Substitutions in an antibody Fv against bacterial thioredoxin

The target was bacterial thioredoxin: MVELTKENFDAEVKESALPVLVDFWGPKCGPCMALLPSVEEMAKEFDGRVKFCSVDVSGNRRVAIANKVMGIPAFLFWKDGAEVARISGGDATLEKIRENVEALLK

The starting Fv (heavy chain H:, light chain L:, each numbered sequentially): VH: QVQLVQSGAEVKKPGASVKVSCKAFGYTFTDYGIHWVRQAPGQGLEWVGWIIPDSGETRYAQKFQGRVTMTRDTSISTAYMELSRLRSDDTAVYYCARIKAISDYILESWGQGTMVTVSS VL: DIQMTQSPSSVSASVGDRVTIACQASQYIRNYLNWYQQRPGKAPQLLIYKASTLQSGVPSRFSGSGSGTDFTLTINSLQPEDFATYYCQQGLTLPLTFGGGTKLEIK

A model of the two together, with the target as the first chain:
């Protein structure tokens, strides 16, 4: 997965030729850490079709604020330079993440 | 040319305290966290804690909580680690180390180490 | 706390050999694993960070691989100056934790 900061967010997400999933997480977030292995496997499955990126909010609070991420886990789905969907908190299940990733390909 | 220069070796009796200094050169002291790591003779590395020089915020390993105090003086670019109620198993080389970048735990630059010997 | 298990604890090898050192985390740490080299009587030095990125000035005979919980340090074409102890360290969360070390002895 691509690690995002304030410096590369625009290039990797807004200017991406591929649809983008952005995973907002933190190392002290239990639900985030439980999801990450499966999200990394999904990133391999969709390699070349959907770009998977991550933001560690503990060191990138400005990126979280700029994207109005109020809590984690949060998954933002981008296509053609715009956010088209998001899921967060208890709604961030593997099933819903996959549904939104597959929706980016339609 | 980042450099961390530590104070000299110390010999202490059980129950005493020691204060080790770590003076930073070649960068803006307040921009990077300082970690303290110790190594008992013939042993591996053990994290003691860290300080954010800008705010003075600290975190300590649980085993040192209540015995260690980390401070800094930003006017002389110096970090300090004080360990109290010393016992013989505190005998170790104490290192300071600077992180590579903000928001990471990559220990890029290390001081030369300070040997602290605790003996009766 | 995240426990780091390093193996082997020591290894003897000849100049020119290929050596591998394993490091295992007790939980998922992504690629937040760093490697340090410590020569006798010296402070540790950063060798590799984020599992596979060489620190500036480190010879290309050193490489790192792995992600998740299982990581490897490889030294190709071992040189006399590589006689040292090697430590892995997880950089995901506090407290920072280190592997027990691997002492590399040159035959």
């Amino acid at each position: 997965m691509v690690e995002l900061t304030k410096e590369n967010f625009d290039a990797e997400v807004k200017e991406s030729a591929l649809p983008v999933l952005v995973d907002f997480w933190g190392p002290k977030c239990g639900p985030c850490m439980a999801l990450l292995p499966s999200v990394e496997e999904m990133a391999k499955e969709f390699d070349g079709r959907v770009k998977f990126c991550s933001v560690d909010v503990s060191g990138n609070r400005r990126v979280a604020i700029a994207n109005k991420v109020m809590g984690i886990p949060a998954f933002l789905f981008w296509k053609d330079g715009a956010e088209v969907a998001r899921i967060s908190g208890g709604d961030a299940t593997l099933e819903k993440i996959r549904e939104n990733v597959e929706a980016l390909l339609k | 040319q980042v450099q961390l220069v530590q104070s000299g070796a110390e010999v202490k009796k059980p129950g005493a305290s020691v204060k080790v200094s770590c003076k930073a050169f070649g960068y803006t002291f307040t921009d990077y966290g300082i970690h303290w790591v110790r190594q008992a003779p013939g042993q591996g590395l053990e994290w003691v804690g860290w300080i954010i020089p800008d705010s003075g915020e600290t975190r300590y390993a649980q085993k040192f909580q209540g015995r260690v105090t980390m401070t800094r003086d930003t006017s002389i670019s110096t970090a300090y680690m004080e360990l109290s109620r010393l016992r013989s198993d505190d005998t170790a080389v104490y290192y300071c180390a600077r992180i590579k970048a903000i928001s990471d735990y990559i220990l890029e630059s290390w001081g030369q180490g300070t040997m602290v010997t605790v003996s009766s | 706390d995240i426990q780091m298990t390093q193996s082997p604890s020591s290894v003897s090898a000849s100049v020119g050999d290929r050596v591998t050192i394993a490091c295992q985390a007790s939980q998922y740490i992504r690629n937040y694993l760093n490697w340090y080299q410590q020569r006798p009587g010296k402070a540790p030095q950063l060798l590799i960070y984020k599992a596979s990125t060489l620190q500036s000035g480190v010879p290309s005979r050193f490489s790192g691989s792995g992600s998740g919980t299982d990581f490897t340090l490889t030294i190709n074409s071992l040189q006399p100056e590589d006689f040292a102890t090697y430590y892995c360290q997880q950089g995901l969360t506090l407290p920072l934790t280190f592997g027990g070390g691997t002492k590399l002895e040159i035959k």

All structures and binding effects described here were computed, and only experiments could confirm them.

(1) The first candidate carried L:Arg30→His. In the starting design, the initial reference, this CDR-L1 arginine lay against target Trp25 and Leu36, formed a salt bridge with Glu40 and hydrogen-bonded to Ser54. The substitution was predicted to be deleterious, and no reliable binding arrangement emerged. Histidine, shorter and mostly uncharged, probably could not replace arginine's combination of reach and charge.

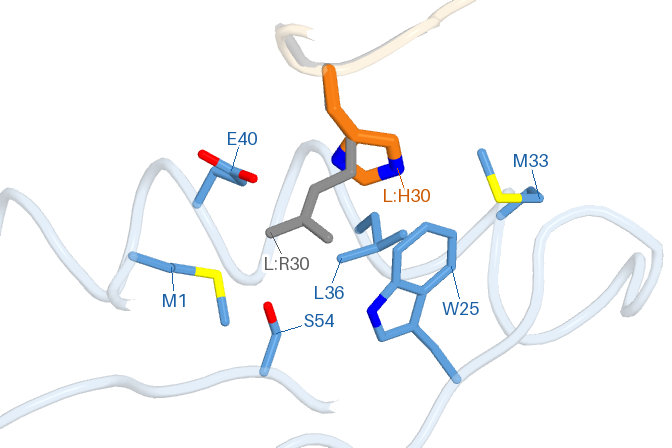
L:Arg30→His is overlaid on the reference pose, with the old side chain in gray, the new in orange and target residues including Trp25, Leu36, Glu40 and Ser54 in blue. Only one of the repeated predictions is pictured each time, with dashes for its possible hydrogen bonds; only those that persist from model to model count as bonds in the text.

(2) L:Tyr28→Trp replaced a CDR-L1 ring that rested on target Leu36 and Pro37, both in a helix. This candidate was also predicted to be deleterious. Its contacts could not be assigned with confidence, but the larger indole may have fitted the helix surface less well.

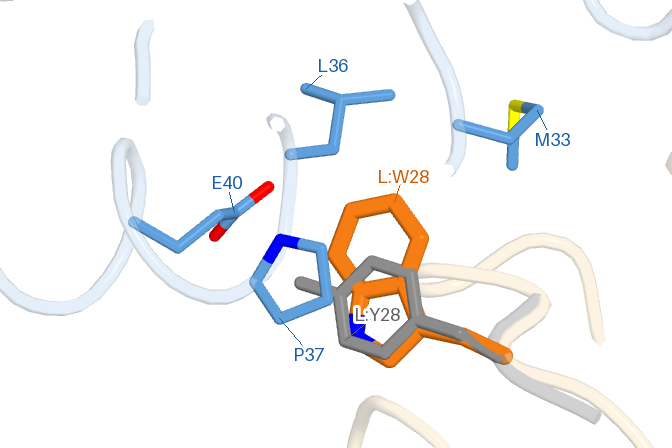
L:Tyr28→Trp is overlaid on the reference pose beside target Met33, Leu36, Pro37 and Glu40.

(3) L:Tyr32→Trp + L:Leu92→Trp altered two neighbors of target Trp25; the tyrosine also touched target Glu3, and the leucine target Pro27. The predicted effect was deleterious, with an uncertain pose. Crowding around Trp25 was plausible, although neither substitution was tested alone.

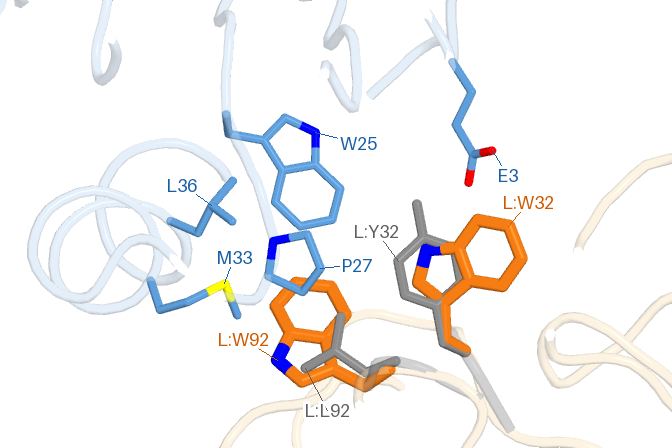
L:Tyr32→Trp + L:Leu92→Trp is overlaid on the reference pose near target Glu3, Trp25 and Pro27.

(4) L:Arg30→Lys + L:Tyr32→Thr exchanged the arginine that paired with target Glu40 and the tyrosine that contacted target Glu3 and Trp25. Together they were predicted to be deleterious, and the Fv could not be placed reliably. Lysine kept the charge, so the cost may have come from losing the guanidinium group, the aromatic ring or both.

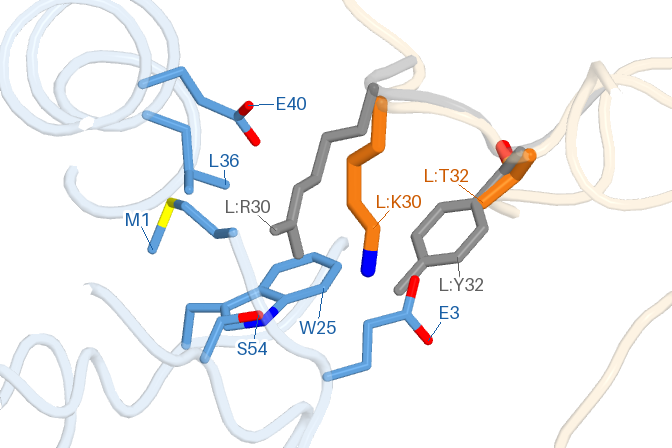
L:Arg30→Lys + L:Tyr32→Thr is overlaid on the reference pose near target Glu3, Trp25, Glu40 and Ser54.

(5) L:Tyr28→Asn + L:Lys50→Thr replaced the ring on target Leu36 and Pro37 and the CDR-L2 lysine that formed a salt bridge with target Glu3. The prediction was a deleterious effect, without a dependable model of the complex. Either reduced nonpolar contact or the missing charge could have been responsible.

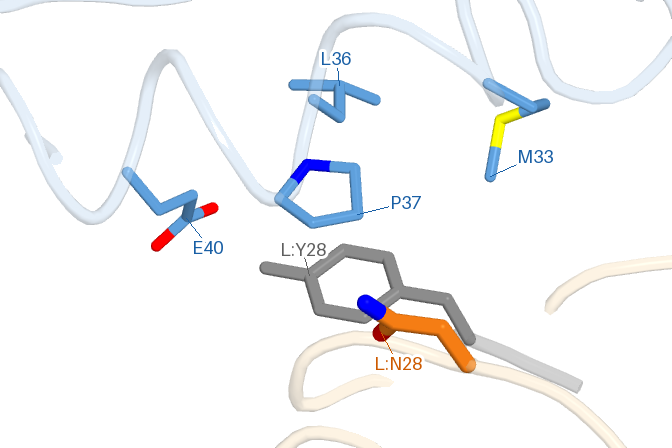
L:Tyr28→Asn is overlaid on the reference pose beside target Leu36 and Pro37.

(6) The next candidate was H:Ser103→Asn + L:Leu92→Phe. The CDR-H3 serine hydrogen-bonded to the backbone of target Gly59, and the CDR-L3 leucine sat against target Trp25 and Pro27. The pair was predicted to be deleterious. The new contacts were unresolved; an aromatic ring may have been too bulky at L:92, as in candidate 3, but its effect was not isolated.

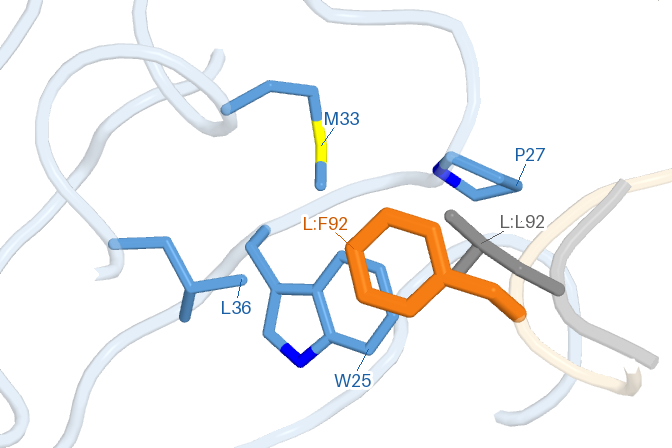
L:Leu92→Phe is shown with target Trp25, Pro27, Met33 and Leu36.

(7) L:Tyr28→Glu put an acid in place of the ring contacting target Leu36 and Pro37. It was predicted to be deleterious and gave no trustworthy pose. A carboxylate probably suited this nonpolar patch poorly, and nearby target Glu40 may have repelled it.

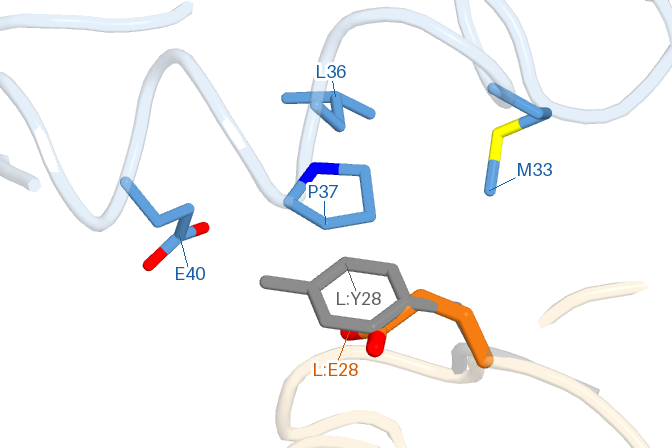
L:Tyr28→Glu is overlaid on the reference pose beside target Leu36, Pro37 and Glu40.

(8) L:Tyr28→His + L:Thr93→Val changed the same tyrosine along with a CDR-L3 threonine that only grazed target Pro27 and Lys28. A deleterious effect was predicted, and the binding geometry remained uncertain. The two contributions could not be separated, but the result agreed with a preference for tyrosine's size and shape at L:28.

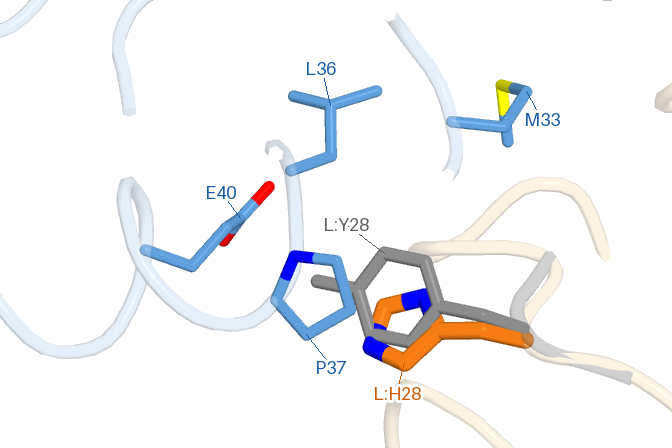
L:Tyr28→His is overlaid on the reference pose beside target Leu36 and Pro37.

(9) L:Thr93→Asp changed only the threonine in marginal contact with target Pro27 and Lys28. It was predicted to be strongly beneficial, and this candidate became the reference. The aspartate settled against both loop residues and formed a salt bridge with Lys28. Supplying a negative partner for that lysine was the likely source of the gain.

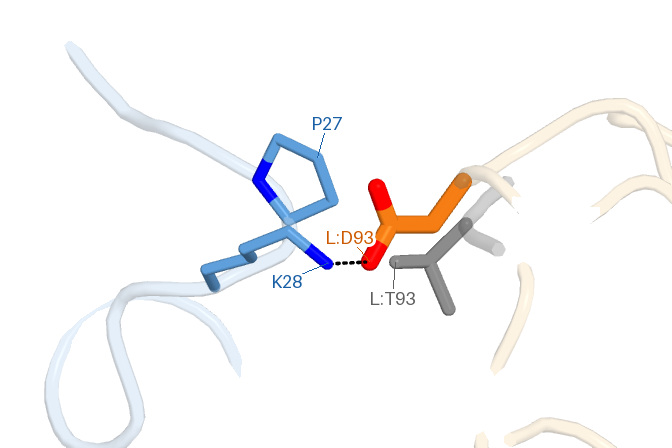
L:Thr93→Asp is shown with target Pro27 and Lys28.

(10) H:Ser103→His replaced a serine that, in the new reference, had no consistent target contact. The predicted effect was approximately neutral, so the reference was retained. Histidine touched target Thr5 and hydrogen-bonded to the backbone of target Gly59, but these contacts brought no evident advantage.

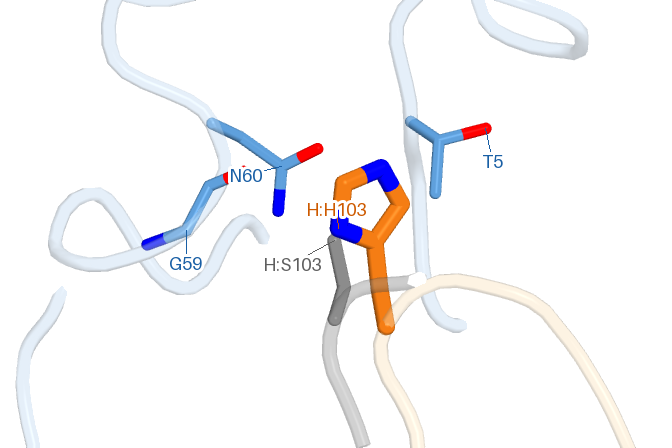
H:Ser103→His is shown with target Thr5, Gly59 and Asn60.

(11) L:Asp93→Trp exchanged the aspartate that lay against target Pro27 and paired with target Lys28. This candidate was predicted to be strongly deleterious, with no reliable pose. Tryptophan could not form the salt bridge, and its bulk may have added a steric cost.

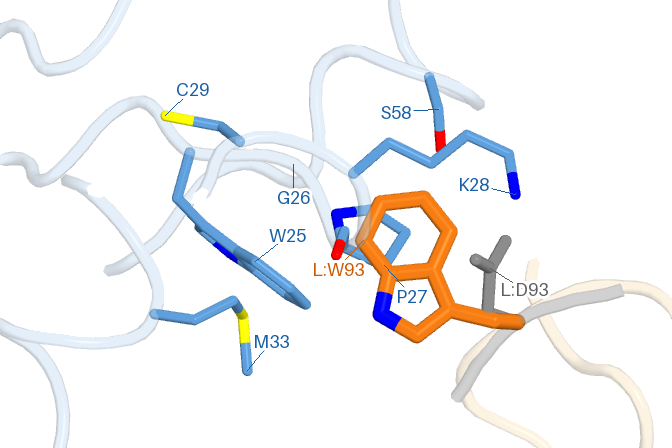
L:Asp93→Trp is overlaid on the reference pose near target Trp25, Pro27, Lys28 and Met33.

(12) L:Lys50→Asn placed an amide where lysine had formed a salt bridge with target Glu3. A strongly deleterious effect was predicted. Although the new contacts could not be established, this single substitution suggested that the charge pair mattered, consistent with candidate 5.

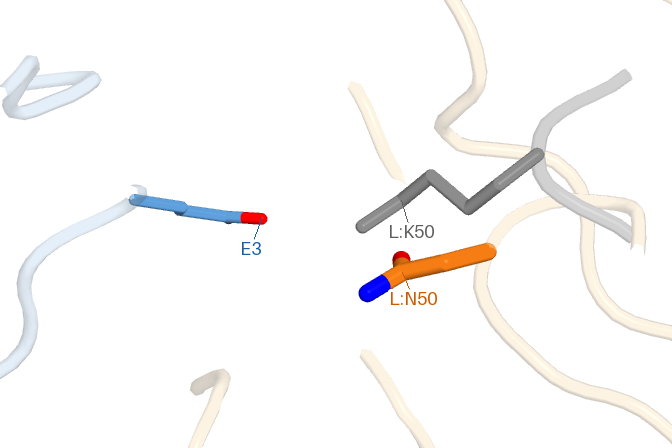
L:Lys50→Asn is shown with target Glu3.

(13) In H:Ser103→Asn + L:Tyr32→Lys, the outgoing serine lacked a stable contact, while the tyrosine touched target Trp25 and Glu3 and hydrogen-bonded to the latter. The pair was predicted to be beneficial, and both substitutions entered the reference. H:Asn103 contacted target Gly59 and hydrogen-bonded to its backbone and to target Asn60; L:Lys32 formed a salt bridge with Glu3. Either set of polar contacts could have produced the gain. Since the same asparagine appeared in candidate 6, it did not ensure a benefit in every setting.

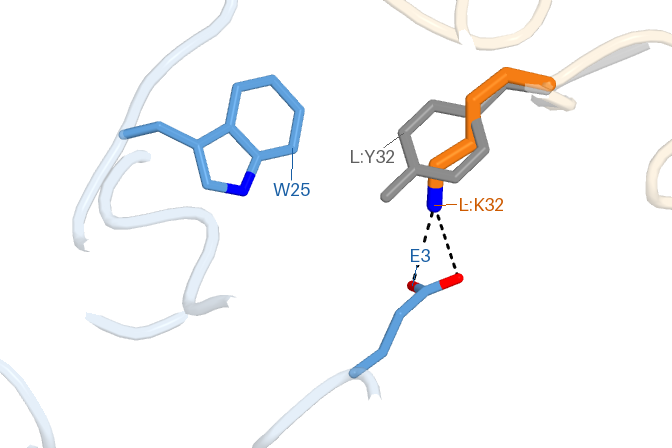
L:Tyr32→Lys is shown with target Glu3 and Trp25.

(14) H:Asn103→Tyr replaced the amide that hydrogen-bonded to target Gly59 and Asn60. The substitution was predicted to be roughly neutral and was not carried forward. Tyrosine gave up those bonds and leaned on target Thr5 instead. The contacts may have offset each other, or this position may have contributed little.

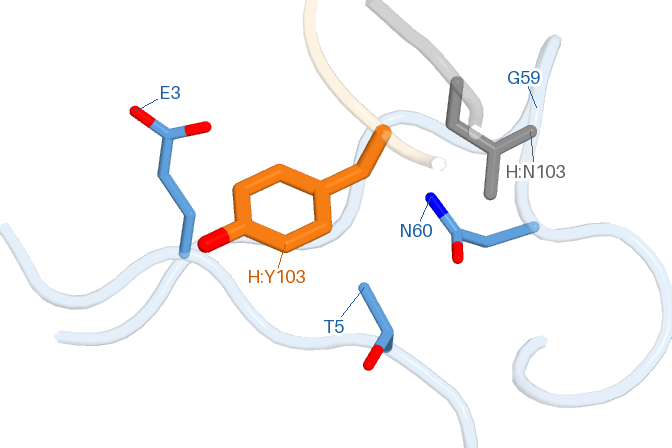
H:Asn103→Tyr is shown with target Glu3, Thr5, Gly59 and Asn60.

(15) H:Tyr105→Lys altered a CDR-H3 residue with no persistent target contact. The candidate was predicted to be beneficial and became the reference. Lysine only brushed target Asp56, so direct contacts did not explain the gain; longer-range attraction to that acid was one possibility.

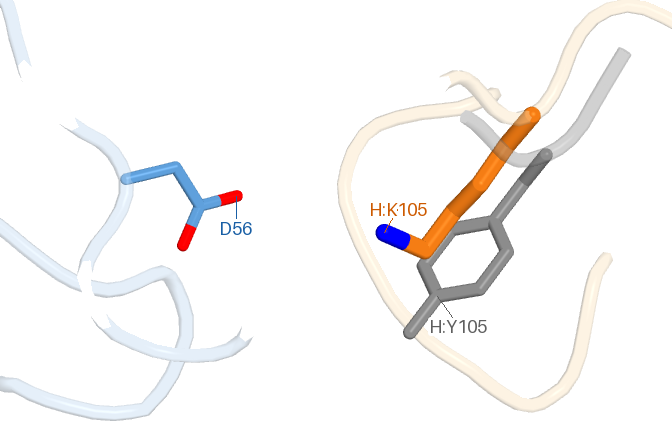
H:Tyr105→Lys is shown with target Asp56.

(16) L:Asp93→Val replaced the acid that contacted target Pro27 and bridged to target Lys28. It was predicted to be strongly deleterious, leaving the reference unchanged. Valine still touched both residues but made no salt bridge. In addition, H:Arg59 came close to the likewise positive Lys28, and L:Leu92 lost contact with target Met33. Together with the threonine and tryptophan variants, this suggested that L:93 needed negative charge more than packing.

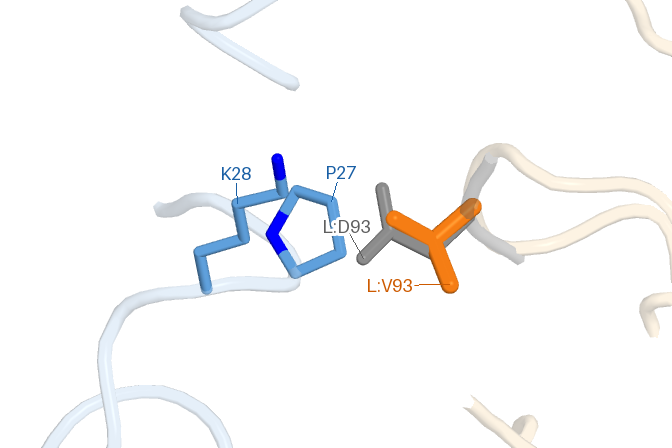
L:Asp93→Val is shown with target Pro27 and Lys28.

The best design overall was candidate 15: VH: QVQLVQSGAEVKKPGASVKVSCKAFGYTFTDYGIHWVRQAPGQGLEWVGWIIPDSGETRYAQKFQGRVTMTRDTSISTAYMELSRLRSDDTAVYYCARIKAINDKILESWGQGTMVTVSS VL: DIQMTQSPSSVSASVGDRVTIACQASQYIRNKLNWYQQRPGKAPQLLIYKASTLQSGVPSRFSGSGSGTDFTLTINSLQPEDFATYYCQQGLDLPLTFGGGTKLEIK

It combined L:Thr93→Asp + H:Ser103→Asn + L:Tyr32→Lys + H:Tyr105→Lys. Relative to the start, this set was predicted to be strongly beneficial, and the interface was modelled with moderate confidence.

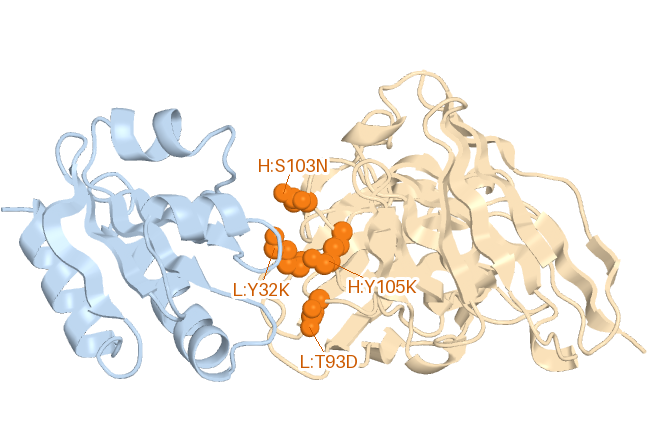
The final complex is shown with thioredoxin in pale blue, the Fv in pale orange and the side chains that differ from the start as orange spheres.

Against this target, the predictions favored an interface carried mainly by the light chain, with complementary charges around a nonpolar patch. The clearest preferences were aspartate at L:93, facing target Lys28, and lysine at L:50, facing target Glu3. Arginine was favored at L:30, where it reached target Glu40 and Ser54 while covering Trp25 and Leu36. The rest of the patch was covered by L:Tyr28, on target Leu36 and Pro37 with a hydrogen bond to Glu40 in the final model, and by L:Leu92, on target Trp25, Pro27 and Met33. A backbone hydrogen bond also linked L:Leu94 to target Lys28.

Lysine at L:32 and asparagine at H:103 were favored as a pair, although H:103 tolerated several side chains, and lysine was preferred to tyrosine at H:105, near target Asp56. The predictions argued against removing the charges at L:93 or L:50, against replacing L:Arg30 or L:Tyr28 and, on the evidence of paired substitutions only, against larger aromatic side chains at L:32 and L:92.